The site on the host attachment protein from Beijerinckia poses a mixed chemical problem. Nonpolar side chains (F40, F82, V89) lie among charged ones (E38, D81, D85, D88, K92), beside a loop running from P43 to P46. A binder has to cover the greasy surface while compensating any polar group it takes away from water.

Target sequence: MERVRIPRQGWILVCDGAKAQILRNDGEATRLDLKPVEDFALPQAPARELGTDRPGRVYESHGTSRSALEQTDWHEQNEIDFLSDVADVLDKEIKHYAVKSLIVIAPPKALGVLRERLSPAARGIVTAEIDKDFMKLPVKEIAARLSA

Starting minibinder: QPSEEEAQKRFLLIFLRHFADELSDESRRMLKAMVRAGDEDYEALLAIYLEFRRQRRAAAANQ

The two are predicted to dock like this:
């Protein structure tokens, strides 16, 4: 894995389609000290929400054939929505805290969603993208892999 | 480490506070009241978030 430089107070977003973790380097670029800033998880939708969105109206078969296709992947839609919402929060947080450096670590599909959703300002401070799923790693292991 | 339930609640609270000005007047007032009281209820936050998502999906479909 190529060496990644994260300056003091630089941020790291680690996410997949269900969870996100924001870390900040409180150490030096040459000796990382990663601290958790935020932990997010996809909210659990009620079972009635899934059932009530079904096109079961009197006319659904005539005017809603495309709607039936849209129902086939509600879980993927919820994950895309979550990633988009995480990107929106991150954009506001980057501006609020004047973050100058961002590393994004996510599996390829999630990285694609984030890339499309992040504002030009946030994209402008991304210094590296790592297309891996690091969400299950302890923070120390993440730091070790970034330093290697 | 926060539980998954705590992470879900934190997401709802932080997201909705950042986007409070885009909520309906009723939802914004409910959110602000919960925050002021320190009594953030997960089910209430989730209901506001799901309404907001439905509104965003409807707006995107009209574009």
């Amino acid at each position: 894995m190529e060496r990644v430089r994260i300056p003091r107070q630089g941020w790291i977003l680690v996410c997949d389609g269900a969870k996100a973790q924001i870390l900040r380097n409180d150490g030096e670029a040459t000796r990382l000290d990663l601290k958790p800033v935020e932990d997010f998880a996809l909210p659990q939708a009620p079972a009635r929400e899934l059932g009530t969105d079904r096109p079961g109206r009197v006319y659904e078969s005539h005017g809603t054939s495309r709607s039936a296709l849209e129902q086939t992947d509600w879980h993927e839609q919820n994950e895309i929505d979550f990633l988009s919402d995480v990107a929106d929060v991150l954009d506001k947080e980057i501006k609020h805290y004047a973050v100058k450096s961002l590393i994004v670590i996510a599996p390829p599909k999630a990285l694609g969603v984030l890339r499309e959703r992040l504002s030009p300002a946030a994209r402008g401070i991304v210094t590296a993208e790592i297309d891996k799923d690091f969400m299950k790693l302890p923070v120390k292991e993440i730091a070790a892999r970034l330093s290697a | 480490q926060p539980s998954e339930e705590e992470a879900q609640k934190r997401f709802l609270l932080i997201f909705l506070r950042h986007f409070a000005d885009e909520l309906s007047d009723e939802s914004r007032r409910m959110l602000k009241a919960m925050v002021r009281a320190g009594d953030e209820d997960y089910e209430a936050l989730l209901a506001i978030y799901l309404e907001f998502r439905r509104q965003r999906r409807a707006a995107a479909a009209n574009q």

The 63-residue binder meets the site with helices 1 and 3. All structures and binding changes here come from a structure prediction model's assessment of each interface, not from measurement. Each candidate is built on the incumbent, the best design so far.

## Candidate 1: L12F and R53M

Binder L12, in helix 1, touches target P43, while R53, in helix 3, forms salt bridges with target D81 and D85. Our model suggests that L12F with R53M severely hinders recognition, so the starting design stays.

No reliable placement emerges. Crowding at the proline and lost charge pairing are both plausible causes.

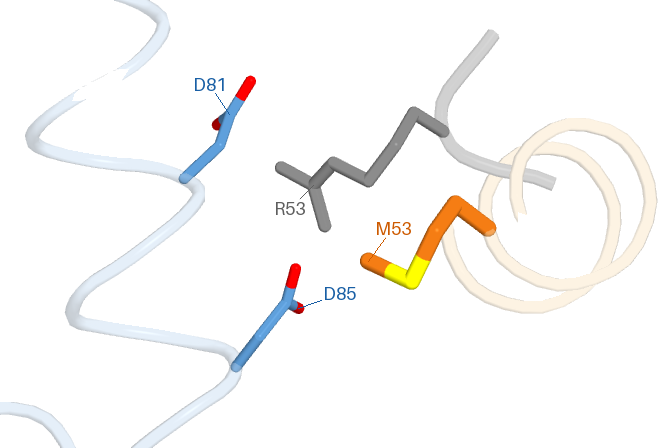
R53M beside target D81 and D85, with the old side chain gray, the new one orange and target residues blue. Dashes in these pictures mark polar contacts in a single prediction; only those that persist from model to model count as bonds in the text.

## Candidate 2: F19N and L46Y

F19N replaces a helix 1 ring lying against target D88 and K92, and L46Y a helix 3 leucine touching target P46. The predicted outcome is an improvement, and both are carried forward.

N19 hydrogen-bonds to both charged residues, and Y46 covers the target loop from P43 to P46. Better polar matching, wider coverage or both may be responsible.

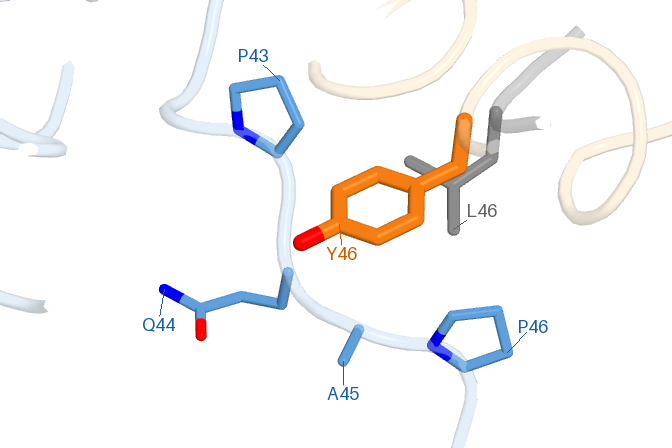
L46Y beside target P43, Q44, A45 and P46.

## Candidate 3: L12M, I14T and Y46K

Binder L12 touches target P43, I14 in helix 1 meets target E38, F40 and V89, and Y46 covers the loop. These mutations are worth a look because together they hardly move predicted binding. The incumbent stays.

M12 retains target P43, and T14 retains target F40 and V89. K46 trades loop packing for a hydrogen bond to the target's Q44 backbone, which may compensate.

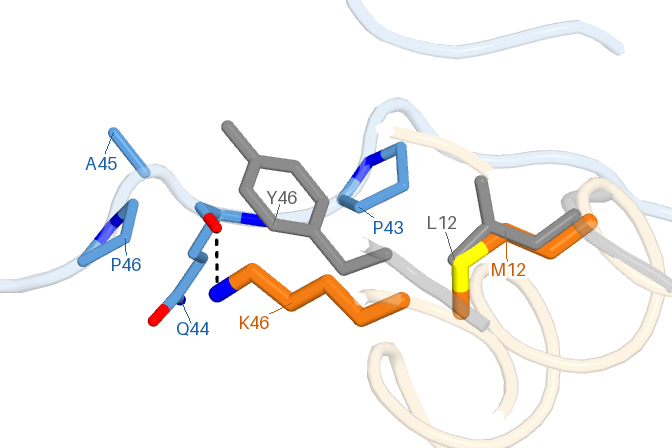
Y46K and L12M beside the target's P43 to P46 loop.

## Candidate 4: P2A and Q8F

Binder P2, in the opening loop, touches target D39. Q8, in helix 1, contacts target A41 and P43 and hydrogen-bonds to the L42 backbone. P2A with Q8F yields a binder expected to grip far less firmly, and both are dropped.

The model cannot settle on a complex. A rigid ring may fit poorly here, though P2A could also contribute.

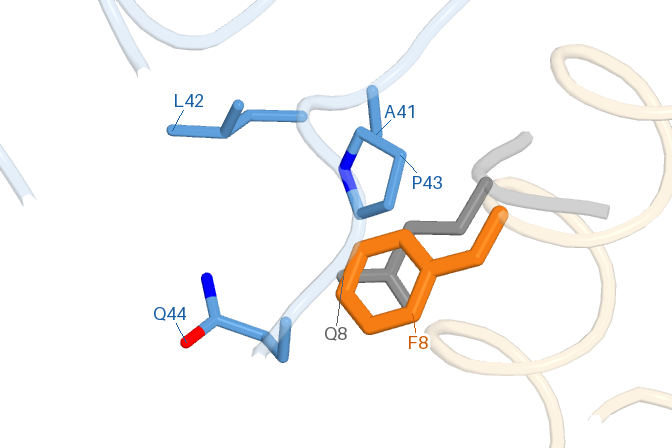
Q8F beside target A41, L42, P43 and Q44.

## Candidate 5: A7G and Y46W

Binder A7, in helix 1, rests on target F40 and A41, while Y46 covers the loop. Our model suggests that A7G with Y46W greatly hinders recognition. Neither is kept.

G7 preserves a backbone hydrogen bond to target A41 but loses the packing, whereas W46 touches the same residues as tyrosine. Glycine, which also destabilizes helices, is the likelier culprit, though it is not tested alone.

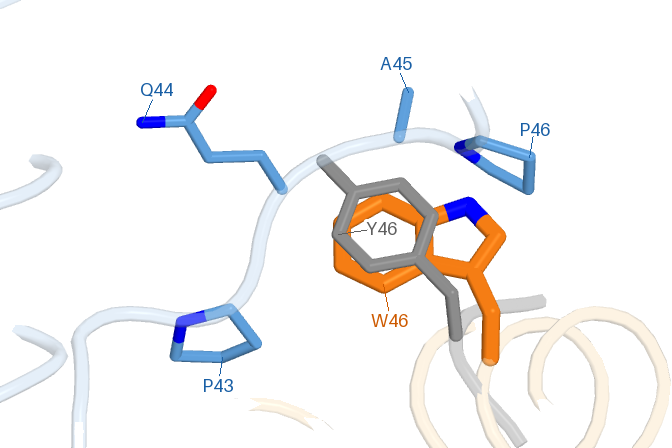
Y46W beside target P43, Q44, A45 and P46.

## Candidate 6: Q8L and R57A

Q8L removes the amide bonded to the target's L42 backbone, and R57A removes a helix 3 salt bridge to target D81. The computed outcome is a steep decline, so the incumbent stands.

L8 still touches target A41 and P43, A57 has no stable partner, and binder A7 loses its hold on target A41. The lost polar bonds apparently go uncompensated.

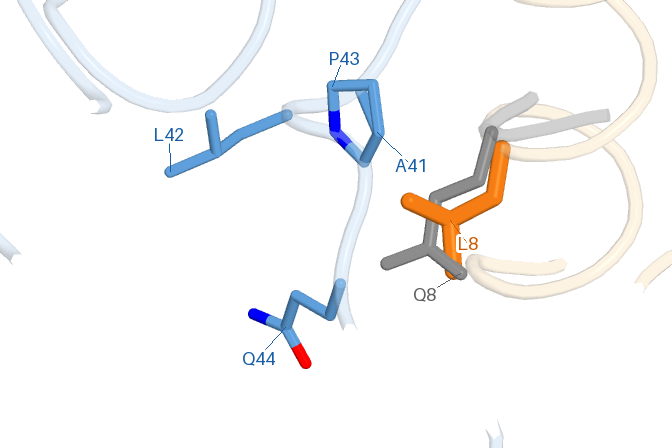
Q8L beside target A41, L42, P43 and Q44.

## Candidate 7: H18K and M30A

Binder H18, in helix 1, touches target V89 and K92 and hydrogen-bonds to E93. M30, in helix 2, has no lasting target contact. This pair merits attention because it impairs predicted binding, and it is discarded.

K18 gains a salt bridge to target E93, yet binder P2 and A7 lose contacts far away. The helix may shift, through either the lysine or altered packing within the binder.

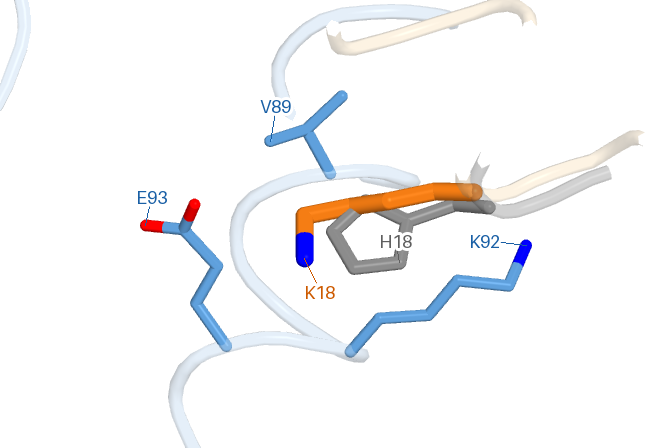
H18K beside target V89, K92 and E93.

## Candidate 8: Q8M and H18L

Binder Q8 and H18 hydrogen-bond to the target's L42 backbone and E93, respectively. Q8M with H18L yields a binder predicted to grip more firmly, which becomes the incumbent.

Both bonds disappear, but M8 lies along target A41 through Q44, and L18 against target V89, K92 and E93. Flexible methionine may follow the loop better than leucine or phenylalanine, while L18 may suit the hydrocarbon stems of the charged residues.

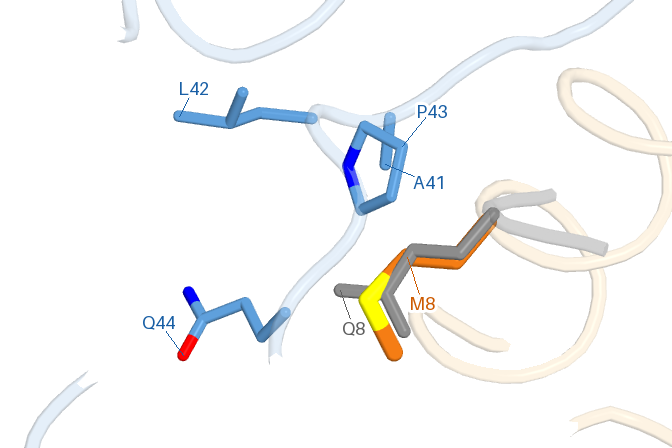
Q8M beside target A41, L42, P43 and Q44.

## Candidate 9: P2M, M8Q and L18A

Binder P2 touches target D39, M8 follows the loop, and L18 meets the target helix around V89. Our model suggests that these three mutations hinder recognition, so none is adopted.

M2 keeps its contact and Q8 recovers its hydrogen bond, but A18 offers only a backbone bond to target K92. Reduced nonpolar packing at 18, and perhaps at 8, probably accounts for the decline.

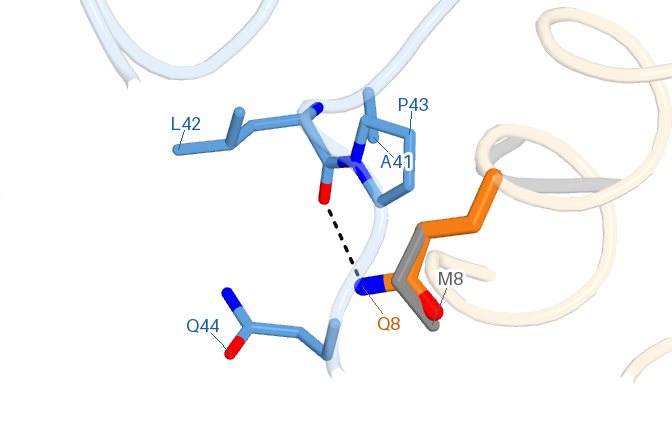
M8Q beside target A41, L42, P43 and Q44.

## Candidate 10: N19Y and Y49N

N19Y replaces the amide bonded to target D88 and K92. Y49N replaces a helix 3 tyrosine that touches target P43 and hydrogen-bonds to D85. The modelled outcome is a large decline, and the incumbent remains.

Y19 holds target D88 but loses K92, while N49 makes no stable contact. Asparagine seems too short to link the target's loop and helix, although either mutation may be costly.

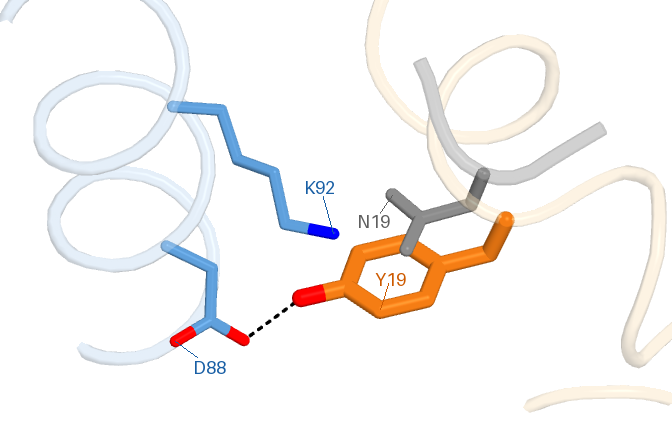
N19Y beside target D88 and K92.

## Candidate 11: Y42T, L50V and R53I

In helix 3, Y42 engages the target's Q44 backbone and P46, L50 has no regular target partner, and R53 pairs with target D81 and D85. The trio is instructive because it weakens predicted binding. It is set aside.

T42 and I53 only graze the target, and V50 remains unengaged. The lost hydrogen bond and salt bridges are likely causes.

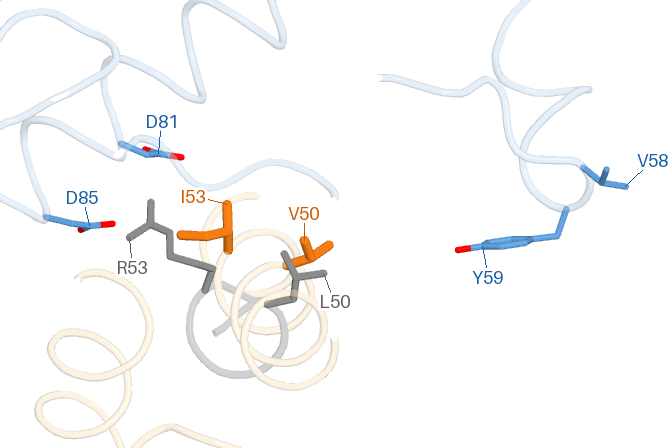
R53I and L50V with target V58, Y59, D81 and D85.

## Candidate 12: L12Y and L18V

Binder L12 rests on target P43, and L18 on target V89, K92 and E93. L12Y with L18V yields a binder expected to hold much less firmly, so both leucines stay.

There is no trustworthy complex to inspect. This second collapse with an aromatic residue at 12 suggests limited room, although valine's shorter reach may also matter.

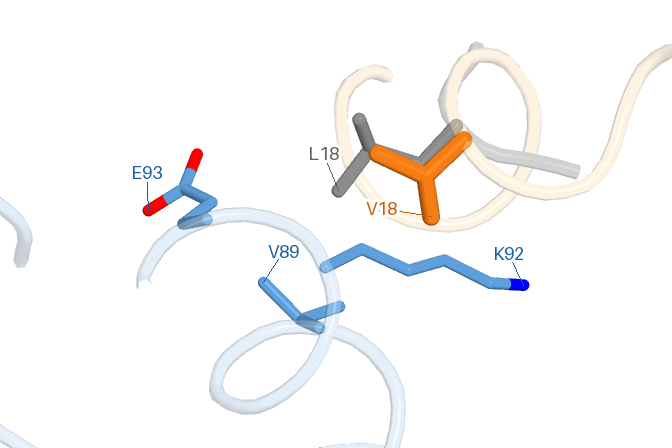
L18V beside target V89, K92 and E93.

## Candidate 13: F15M and Y49N

Binder F15, in helix 1, spans target D85, D88 and V89, while Y49 links target P43 and D85. Our model suggests that F15M with Y49N hinders recognition. The incumbent is retained.

M15 reaches only target D85, N49 disengages, and binder N19 loses both hydrogen bonds. The two rings may help seat their neighbors as well as cover surface.

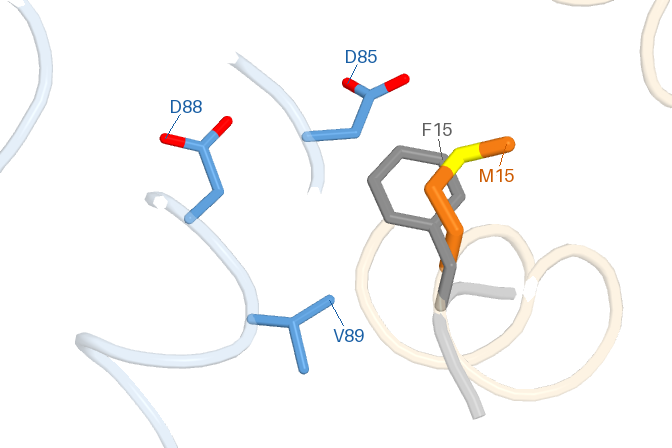
F15M beside target D85, D88 and V89.

## Candidate 14: P2M, A7Q and I14V

Three binder residues change: P2 beside target D39, A7 on target F40 and A41, and I14 on target E38 and F40. The predicted outcome is an improvement, giving a new incumbent.

Q7 keeps alanine's contacts and adds hydrogen bonds to target K19 and D39. V14 touches target F40 and V89, and M2 merely brushes target D39. The new bonds are an attractive explanation, but no variant isolates them.

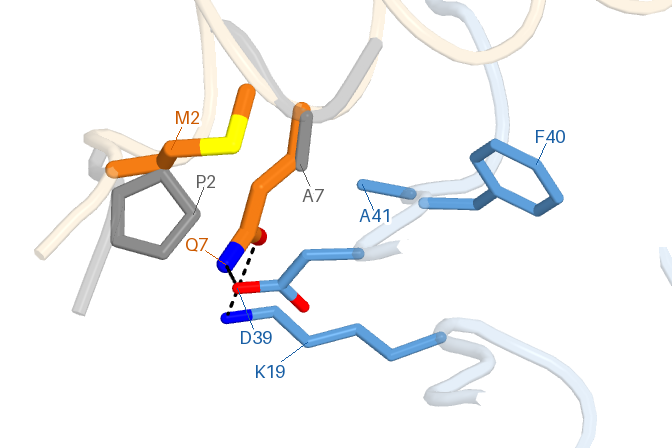
A7Q and P2M beside target K19, D39, F40 and A41.

## Candidate 15: Q7H and Y46L

Binder Q7 bonds to target K19 and D39, and Y46 covers the loop. Q7H with Y46L deserves a look because it impairs computed binding. Neither is carried forward.

H7 keeps the packing and backbone bond but loses both side-chain bonds, and L46 reaches only target P46. Either loss could explain the result.

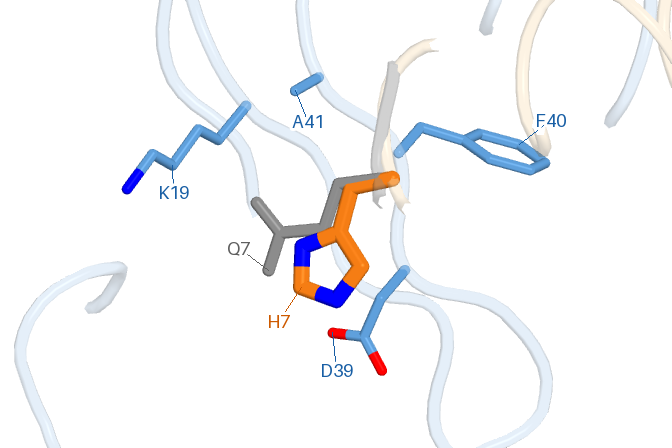
Q7H beside target K19, D39, F40 and A41.

## Candidate 16: F15Y and Y46T

Binder F15 lies on target D85, D88 and V89, and Y46 on the loop. F15Y with Y46T yields a binder predicted to grip less firmly, leaving the incumbent in place.

Y15 adds a hydrogen bond to target D85, but T46 touches only target P46, and binder R56 loses its salt bridge to target D88. These losses may outweigh the added bond.

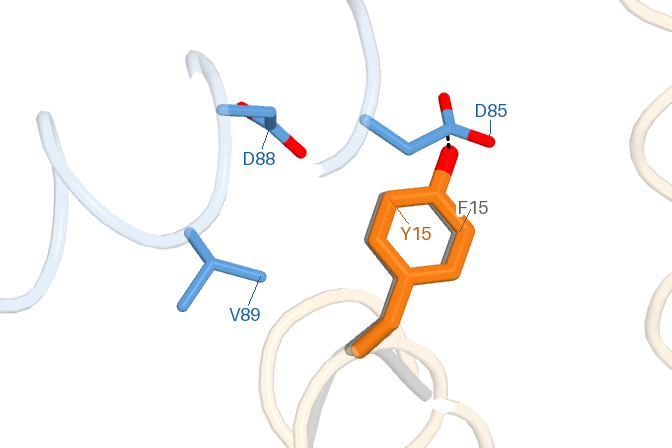
F15Y beside target D85, D88 and V89.

## What the target asks of a binder

The best design is candidate 14, which carries P2M, A7Q, Q8M, I14V, H18L, F19N and L46Y. Its interface is modelled with confidence, and its predicted binding is far better than the starting design's.

Final sequence: QMSEEEQMKRFLLVFLRLNADELSDESRRMLKAMVRAGDEDYEALYAIYLEFRRQRRAAAANQ

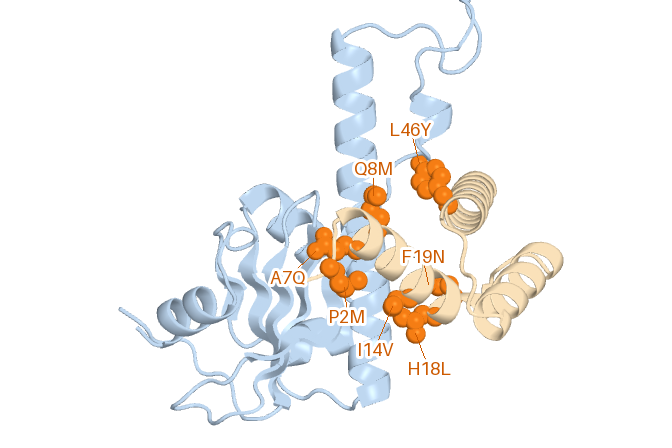
The final complex, with the target pale blue, the binder pale orange and side chains that differ from the start as orange spheres.

Because mutations come in groups, individual preferences remain inferences. On binder helix 1, the predictions favor a nonpolar face: flexible methionine at 8, a nonaromatic residue at 12, phenylalanine at 15 and leucine at 18. Position 14 accepts a smaller branched residue, and F11, never varied, sits centrally against target F40 and F82. Amides at 7 and 19 flank this face and bond to charged target residues.

On helix 3, they favor tyrosines at 42, 46 and 49 along the target loop, and arginines such as 53 and 56 facing the target's aspartates. Disfavored designs carry glycine at 7, leucine or phenylalanine at 8, rings at 12, short side chains at 18, 46 or 49, or a nonpolar residue at 53. An extra hydrogen bond or salt bridge is no guarantee of better predicted binding when contacts are lost elsewhere.